Reshaping a helical minibinder against a MarR family regulator

A surface that mixes arginines with small nonpolar patches poses two problems at once. A binder has to accommodate long, flexible, positively charged side chains, and it has to cover the patches between them without stranding polar groups away from water. The target here was a MarR family winged helix-turn-helix transcriptional regulator from Paeniglutamicibacter, and the binder was a helical protein of 64 residues. All structures and outcomes were computed, with effects on binding inferred from models of the complex and not from experiment.

Target sequence: MPTSANITPPRDLSELFRRSTHRLRRTWTAKLAPFELTPYQSRALNCLDQQRWETESSATAGLRLKDIAERMRIAPRSATEVIDQLEAKKLVTRNADPLDRRATLVSLSDEGAALAQQVRSARRTHTEEYFGRLDAQERAELARILGKLAGSSDS

Starting binder: SRALELARQALAFLEEQKPYMSSDQLARLRAEIQSKLMKAQDNPEYSPEIKEDLYDIAKDVMEQ

The predicted pose of the binder on its target:
Amino acid sequence: MPTSANITPPRDLSELFRRSTHRLRRTWTAKLAPFELTPYQSRALNCLDQQRWETESSATAGLRLKDIAERMRIAPRSATEVIDQLEAKKLVTRNADPLDRRATLVSLSDEGAALAQQVRSARRTHTEEYFGRLDAQERAELARILGKLAGSSDS
Amino acid sequence: SRALELARQALAFLEEQKPYMSSDQLARLRAEIQSKLMKAQDNPEYSPEIKEDLYDIAKDVMEQ
Repeated sequence: MPTSANITPPRDLSELFRRSTHRLRRTWTAKLAPFELTPYQSRALNCLDQQRWETESSATAGLRLKDIAERMRIAPRSATEVIDQLEAKKLVTRNADPLDRRATLVSLSDEGAALAQQVRSARRTHTEEYFGRLDAQERAELARILGKLAGSSDS
Repeated sequence: SRALELARQALAFLEEQKPYMSSDQLARLRAEIQSKLMKAQDNPEYSPEIKEDLYDIAKDVMEQ
């Protein structure tokens, strides 16, 4: 079996990776703090924002709670709870599904869409700040390497 | 943190139960664990970093 001696000086890749990702995560958390969203609230807002961009013909297209739970990979009652919290903050609205009046669609309010845009902008800025220590070639190579480690798109 | 210790214990319990549970039983256990971890996010004493850690564990609960 081959012995791995990949680095001079020899440093543990697992530790370097752990330290890098921990720093990335902490700096993102600090950047997100002024928005006063829990991790669940932030992810639900992003989920609804992504749906809005994916819909060809309707800015009011929403997601059913079941679809939100599936996309977020959370239990249905957790999706209900986080949507209730966002509604209390006036960031989402609930409307009857025109194709099935027994179903409720959740969509961003105008305030929710504006907040989602601010969060997207903050994420872009944070990414530029964090990876700005790398030149373009280094960033491209890192993306290629991390893609290999993530195992493609079999999620 | 005590919250993170309890969350890790819940994940370990889930792993121990997997061979003995039906898919329906396991789904209910995952949902119950996630619900408790989500409710922990309402505790104002937890830092944003602890809340993110709890979210990551809850994601592992649903995805493992």

In the starting model, the binder's second helix laid Q34, M38 and Q41 across two parts of the target, one running from I74 to V82 and the other comprising T38, P39 and Y40. Its third helix placed Y55 against target P39, Y40 and R43, paired D53 and D56 with target R25, and reached target R73 to A75 with its far end. Each mutant was built on the best design so far and compared with it.

The mutant K51R/E63D scored far below the starting design. Both swaps lay in the third helix, where K51 had rested on target P39 and E63 on target R73, and the mutant could not be placed reliably on the target. Each swap preserved charge, so altered shape or reach may have mattered, but the old contacts offered no clear explanation for so large a loss.

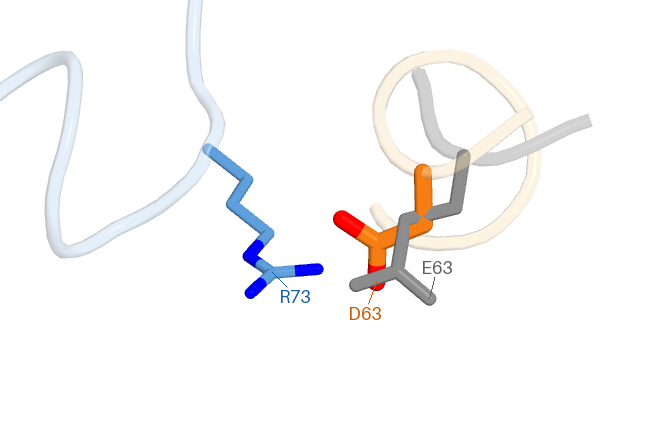
The binder swap E63D near target R73, with the old side chain in gray, the new one in orange and target residues in blue. Each close-up shows one of several predicted models, with close polar atoms joined by dashes; the text goes by what most predictions agree on, which may be fewer bonds.

Q41I/E49H/Y55E gave a large predicted loss, with no dependable model of the complex. Binder Q41 and Y55 had both lain against target P39 and Y40, from the second and third helices respectively, while E49 had touched target T29. Trading the tyrosine for glutamate removed a broad ring from a partly nonpolar patch, a plausible cost, though either of the other swaps could have contributed.

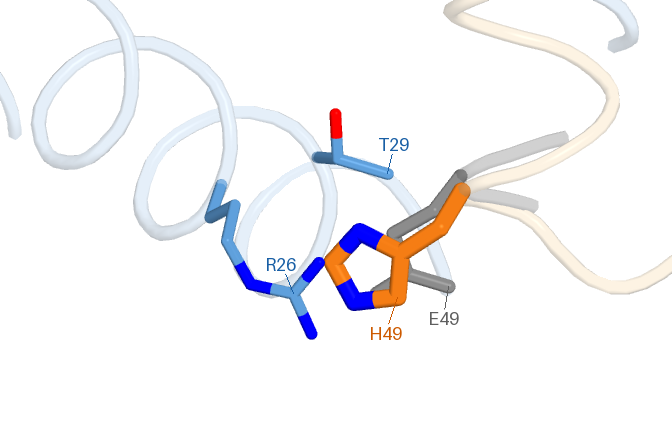
The binder swap E49H near target R26 and T29.

A31D/D42N ranked higher than the starting design and became the best design so far. In the second helix, A31 had only grazed target A75 and R77, whereas D31 settled against A75. Binder position 42 remained in marginal contact with target Q85, and the unchanged S35 gained a hydrogen bond to target R77. Together the swaps moved a negative charge toward the arginine-bearing end of this target helix, which may have helped, although no salt bridge to D31 appeared.

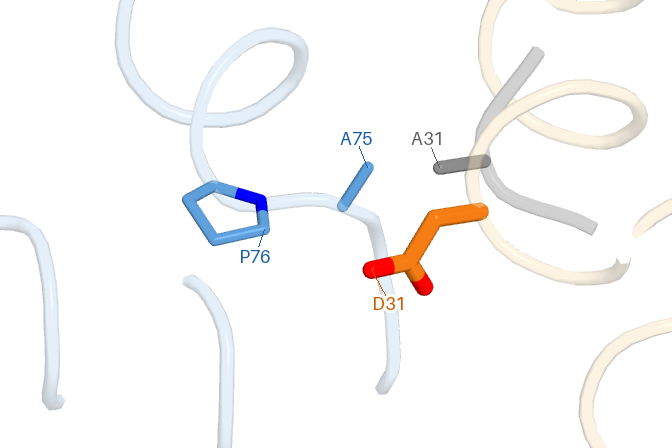
The binder swap A31D beside target A75 and P76.

With S35D/Q41M/K59D, the modelled interaction got much weaker and the binder's placement became uncertain. The swaps replaced the serine that bonded to target R77, the glutamine lying on target P39 and Y40, and a third-helix lysine with no consistent target contact. An aspartate near R77 might look attractive, but target E81 was also nearby and could have repelled it. The three effects could not be separated.

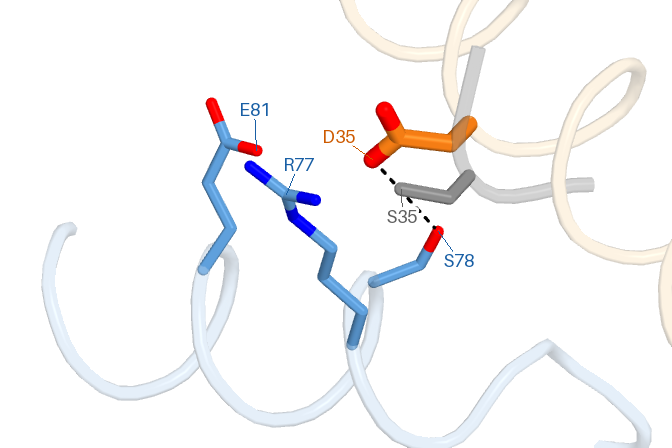
The binder swap S35D near target R77, S78 and E81.

M38I/D56Y brought a predicted gain, and both swaps were kept. Binder I38 occupied the methionine's place among target Y40, S78, E81 and V82, and its backbone added a hydrogen bond to target Q85. A branched, less flexible side chain may suit that niche. At binder position 56, a salt bridge to target R25 gave way to a tyrosine that both lay against the arginine and hydrogen-bonded to it. Nearby, binder N42 gained a hydrogen bond to target Q41, while the S35 bond to target R77 and a salt bridge from binder K39 to target E81 were lost.

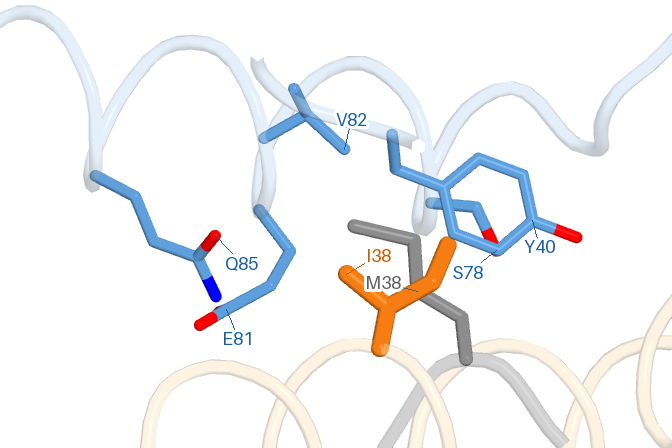
The binder swap M38I among target Y40, S78, E81, V82 and Q85.

I38Q/P48F ranked far lower, and no convincing complex emerged. Glutamine put a polar amide where binder I38 had met the ring of target Y40 and the side chain of V82. Phenylalanine replaced a compact proline that sat against target A33 at the start of the binder's third helix. Poorer nonpolar packing at the first position and crowding at the second were both reasonable suspects.

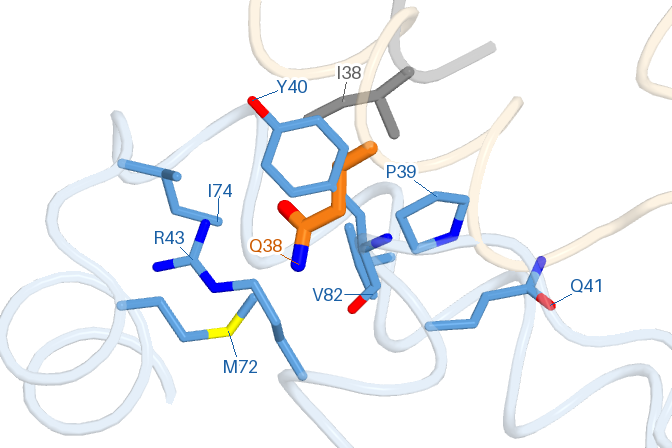
The binder swap I38Q, with target residues including P39, Y40, I74 and V82.

S23P/L26F/Y46L scored above the best design so far and took its place. None of these positions, two early in the second helix and one in the following loop, made a lasting target contact before or after. Binder M62 gained contact with target I74, and Q34 lost its packing against target S78 while keeping the hydrogen bond. The contacts did not explain the gain, which may have come indirectly through the binder's own fold.

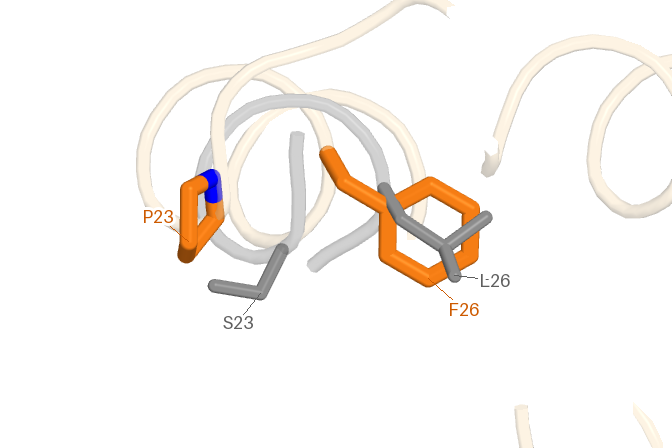
The binder swaps S23P and L26F, with no target residue close enough to be drawn.

For Q34L/Q41I the predicted loss was large, and the model no longer settled on a trustworthy arrangement. Binder Q34 had lain against target I74 and hydrogen-bonded to S78 and the backbone of A75, while binder Q41 had by now formed a hydrogen bond to target T38. Leucine and isoleucine can fill space but cannot make those side-chain bonds, so the swaps probably left polar groups on the target without partners.

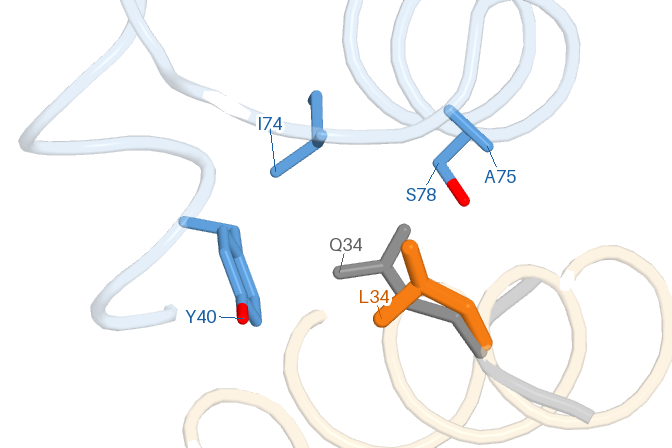
The binder swap Q34L near target Y40, I74, A75 and S78.

Q34W/N42Y also scored far below the best design so far, without a credible docking position. Tryptophan is much bulkier than Q34 and could hardly have reproduced its bonds to target A75 and S78. Tyrosine replaced binder N42, which had bonded to target Q41 and touched Q85. Position 34 had now featured in two large losses, suggesting a need for its amide, although it was never changed alone.

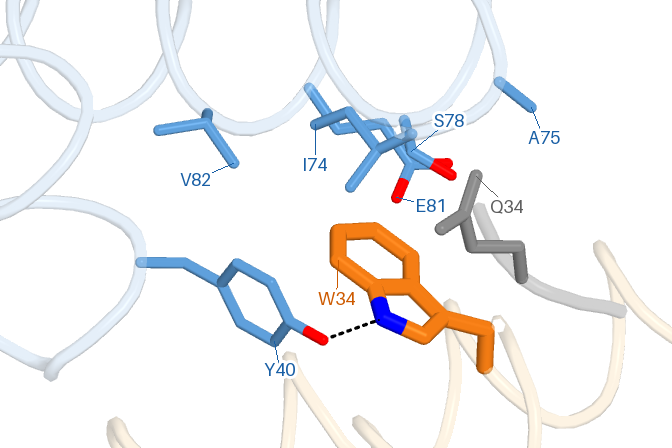
The binder swap Q34W near target Y40, I74, A75, S78, E81 and V82.

S35R/D53E made the modelled interaction much weaker, though this time the contacts could still be read. Binder R35 kept the serine's contact with target R77 and its backbone bond to S78, but brought a positive charge close to R77. In the third helix, D53 had been forming a salt bridge with target R26, whereas E53 found no stable partner, and binder E49 and E52 also lost hold of R26. Repulsion at one end and disengagement at the other probably both counted. Keeping an acidic side chain had not been enough to keep the salt bridge.

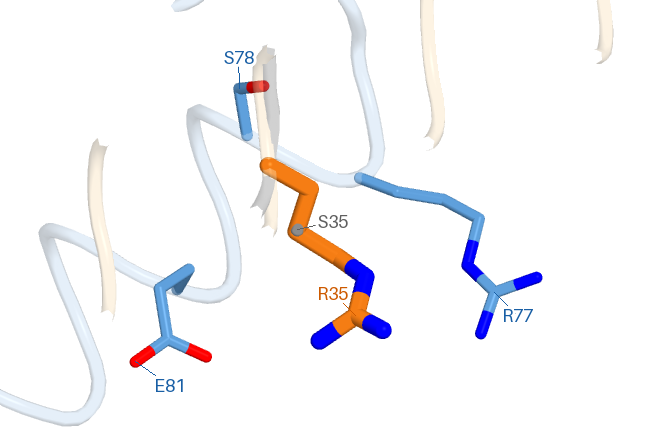
The binder swap S35R near target R77, S78 and E81.

The mutant Q41K/P48Y ranked far lower, with its position on the target unresolved. Lysine replaced the binder glutamine that bonded to target T38 and lay on P39, and unlike glutamine it cannot accept a hydrogen bond. Tyrosine again put a large ring in place of the proline facing target A33. Either could have disrupted the fit.

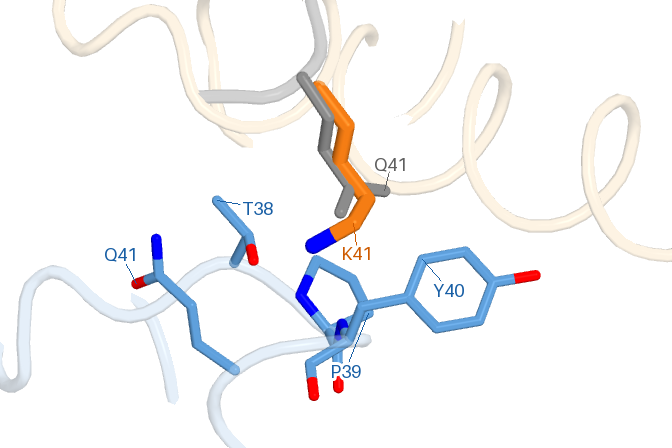
The binder swap Q41K near target T38, P39, Y40 and Q41.

Y20K/E52D produced a predicted gain and was carried forward. Binder position 20, in the first helix, had no persistent target contact in either form. E52 had stretched across target R25, R26 and T29, with a salt bridge to R26 and a hydrogen bond to T29. The shorter D52 gave these up for a salt bridge to R25, which binder D53 also engaged, while Y56 lost its hydrogen bond to that arginine. Neighbouring aspartates may have held R25 more favorably, but a contribution from K20 could not be excluded.

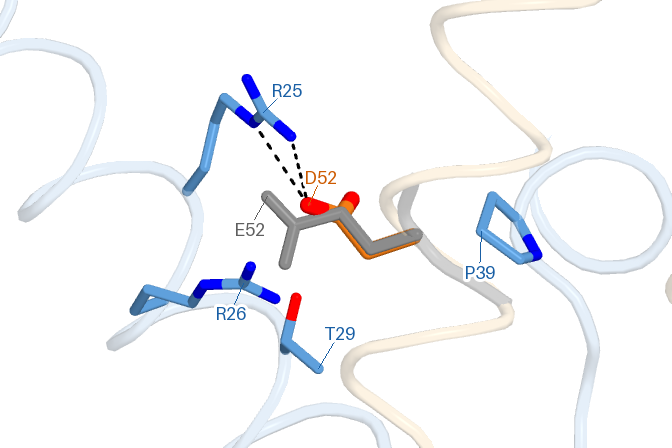
The binder swap E52D near target R25, R26, T29 and P39.

With S35W/Q41E the modelled interaction got stronger, making this the best design so far. Binder W35 lay against target R77 and E81, although the backbone bond to S78 was gone. A broad, neutral ring can cover the stems of both side chains without repelling either, which would fit the poor showing of mutants with aspartate or arginine here. Binder E41 kept the bond to target T38 and the contact with P39, and added packing on Y40 and a hydrogen bond to its backbone. A carboxylate is well suited to backbone NH groups exposed at the start of a helix. Both swaps made new contacts, so neither could take sole credit.

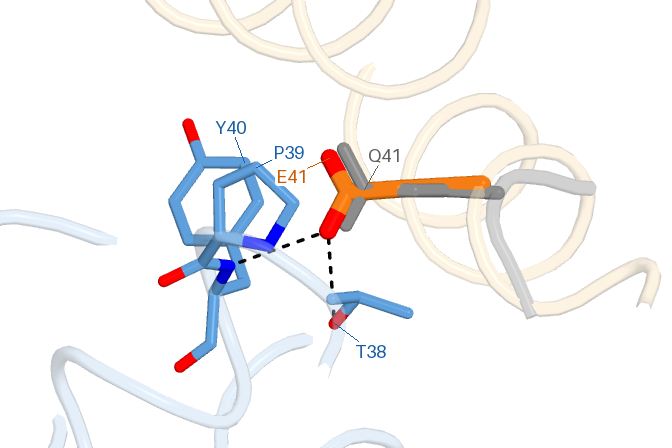
The binder swap Q41E beside target T38, P39 and Y40.

D31S/I38V scored about level with the best design so far and was not adopted. Binder S31 only brushed target A75, where D31 had packed. The smaller V38 still met target Y40 and E81 but lost S78, V82 and the backbone bond to Q85, while binder Q34 gained a hydrogen bond to target Y40. That bond may have compensated, or the lost contacts may have been worth little.

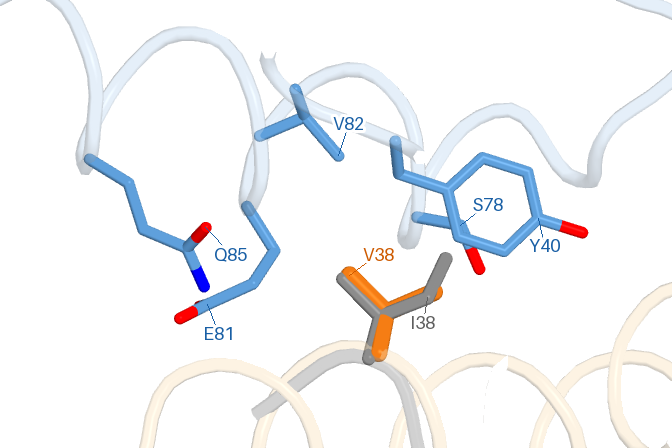
The binder swap I38V among target Y40, S78, E81, V82 and Q85.

K51I/Y56E led to a large predicted loss and an unreliable model of the complex. Binder K51 had been only in glancing contact with target P39, while Y56 had lain along target R25. Glutamate removed that ring and added another acid near D52 and D53, perhaps crowding like charges. Earlier designs had docked with aspartate at position 56, however, so the loss could not simply be blamed on an acid there.

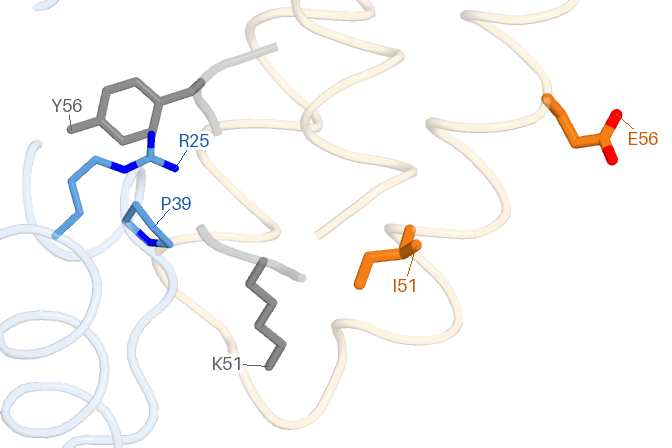
The binder swaps Y56E and K51I near target R25 and P39.

P48K/D52E/Y55E scored far below the best design so far, again with no well-defined complex. The swaps removed the proline against target A33, lengthened the aspartate that now bridged target R25 and R26, and replaced the tyrosine that covered target P39, Y40 and R43 and bonded to R43. Glutamate at binder position 52 had been tolerated before, making the other two swaps likelier causes.

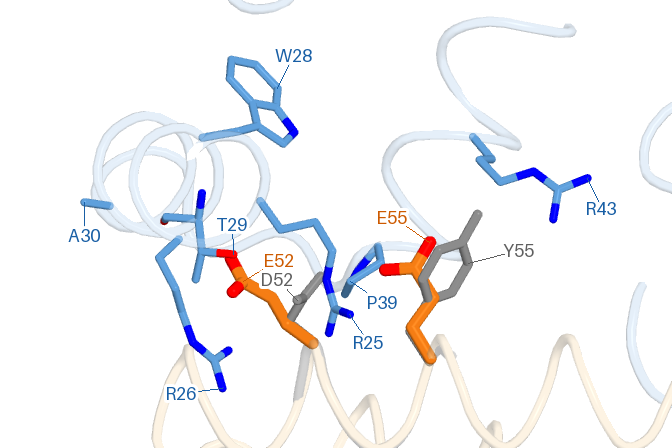
The binder swaps Y55E and D52E, with target residues including R25, R26, T29, P39 and R43.

E41N/M62L left the ranking essentially unchanged, and these swaps were not kept. The shorter N41 lost the glutamate's hydrogen bonds and hardly reached target T38 and P39, and L62 let go of target I74. Binder A58 also lost target Y40 and K59 came near the like charge of target R43, while Q34 regained packing on target S78. The contacts did not explain why this cost so little, but the result argued against the E41 bonds being indispensable.

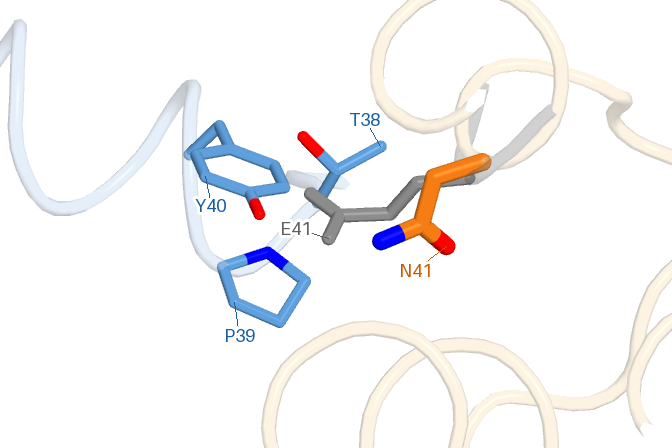
The binder swap E41N near target T38, P39 and Y40.

The best design overall was therefore the one reached with S35W/Q41E, carrying Y20K/S23P/L26F/A31D/S35W/M38I/Q41E/D42N/Y46L/E52D/D56Y relative to the start. It ranked far higher than the starting design, and its interface was predicted with confidence.

Final binder: SRALELARQALAFLEEQKPKMSPDQFARLRDEIQWKLIKAENNPELSPEIKDDLYYIAKDVMEQ

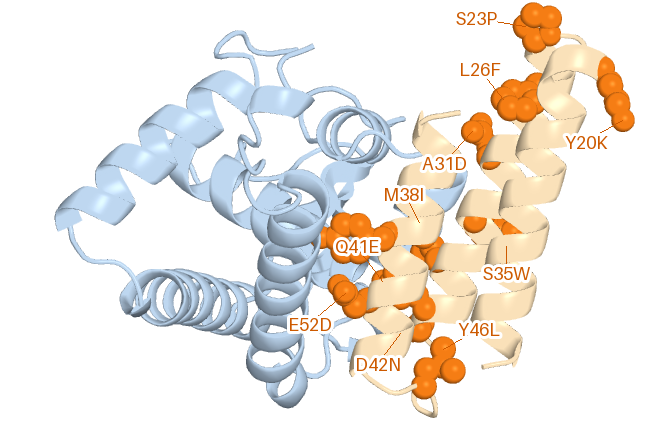
The whole final complex, with the target in pale blue, the binder in pale orange and side chains that differ from the start as orange spheres.

The predictions favor a binder whose second helix offers glutamine at 34 to target A75 and S78, a neutral ring at 35 over target R77 and E81, and a nonpolar side chain such as isoleucine at 38 against target Y40 and V82. Position 41 did well with glutamate facing target T38 and Y40, with glutamine and asparagine also tolerated. On the third helix they favor proline at 48 against target A33, aspartates at 52 and 53 for target R25 and R26, tyrosine at 55 across target P39, Y40 and R43, and tyrosine at 56 along R25.

The changes to avoid are those that accompanied large predicted losses: nonpolar replacements at binder position 34, charge at 35, glutamine at 38, isoleucine, methionine or lysine at 41, larger residues at 48, and glutamate at 53, 55 or 56. Because swaps always came in groups, these preferences remain inferences from the models.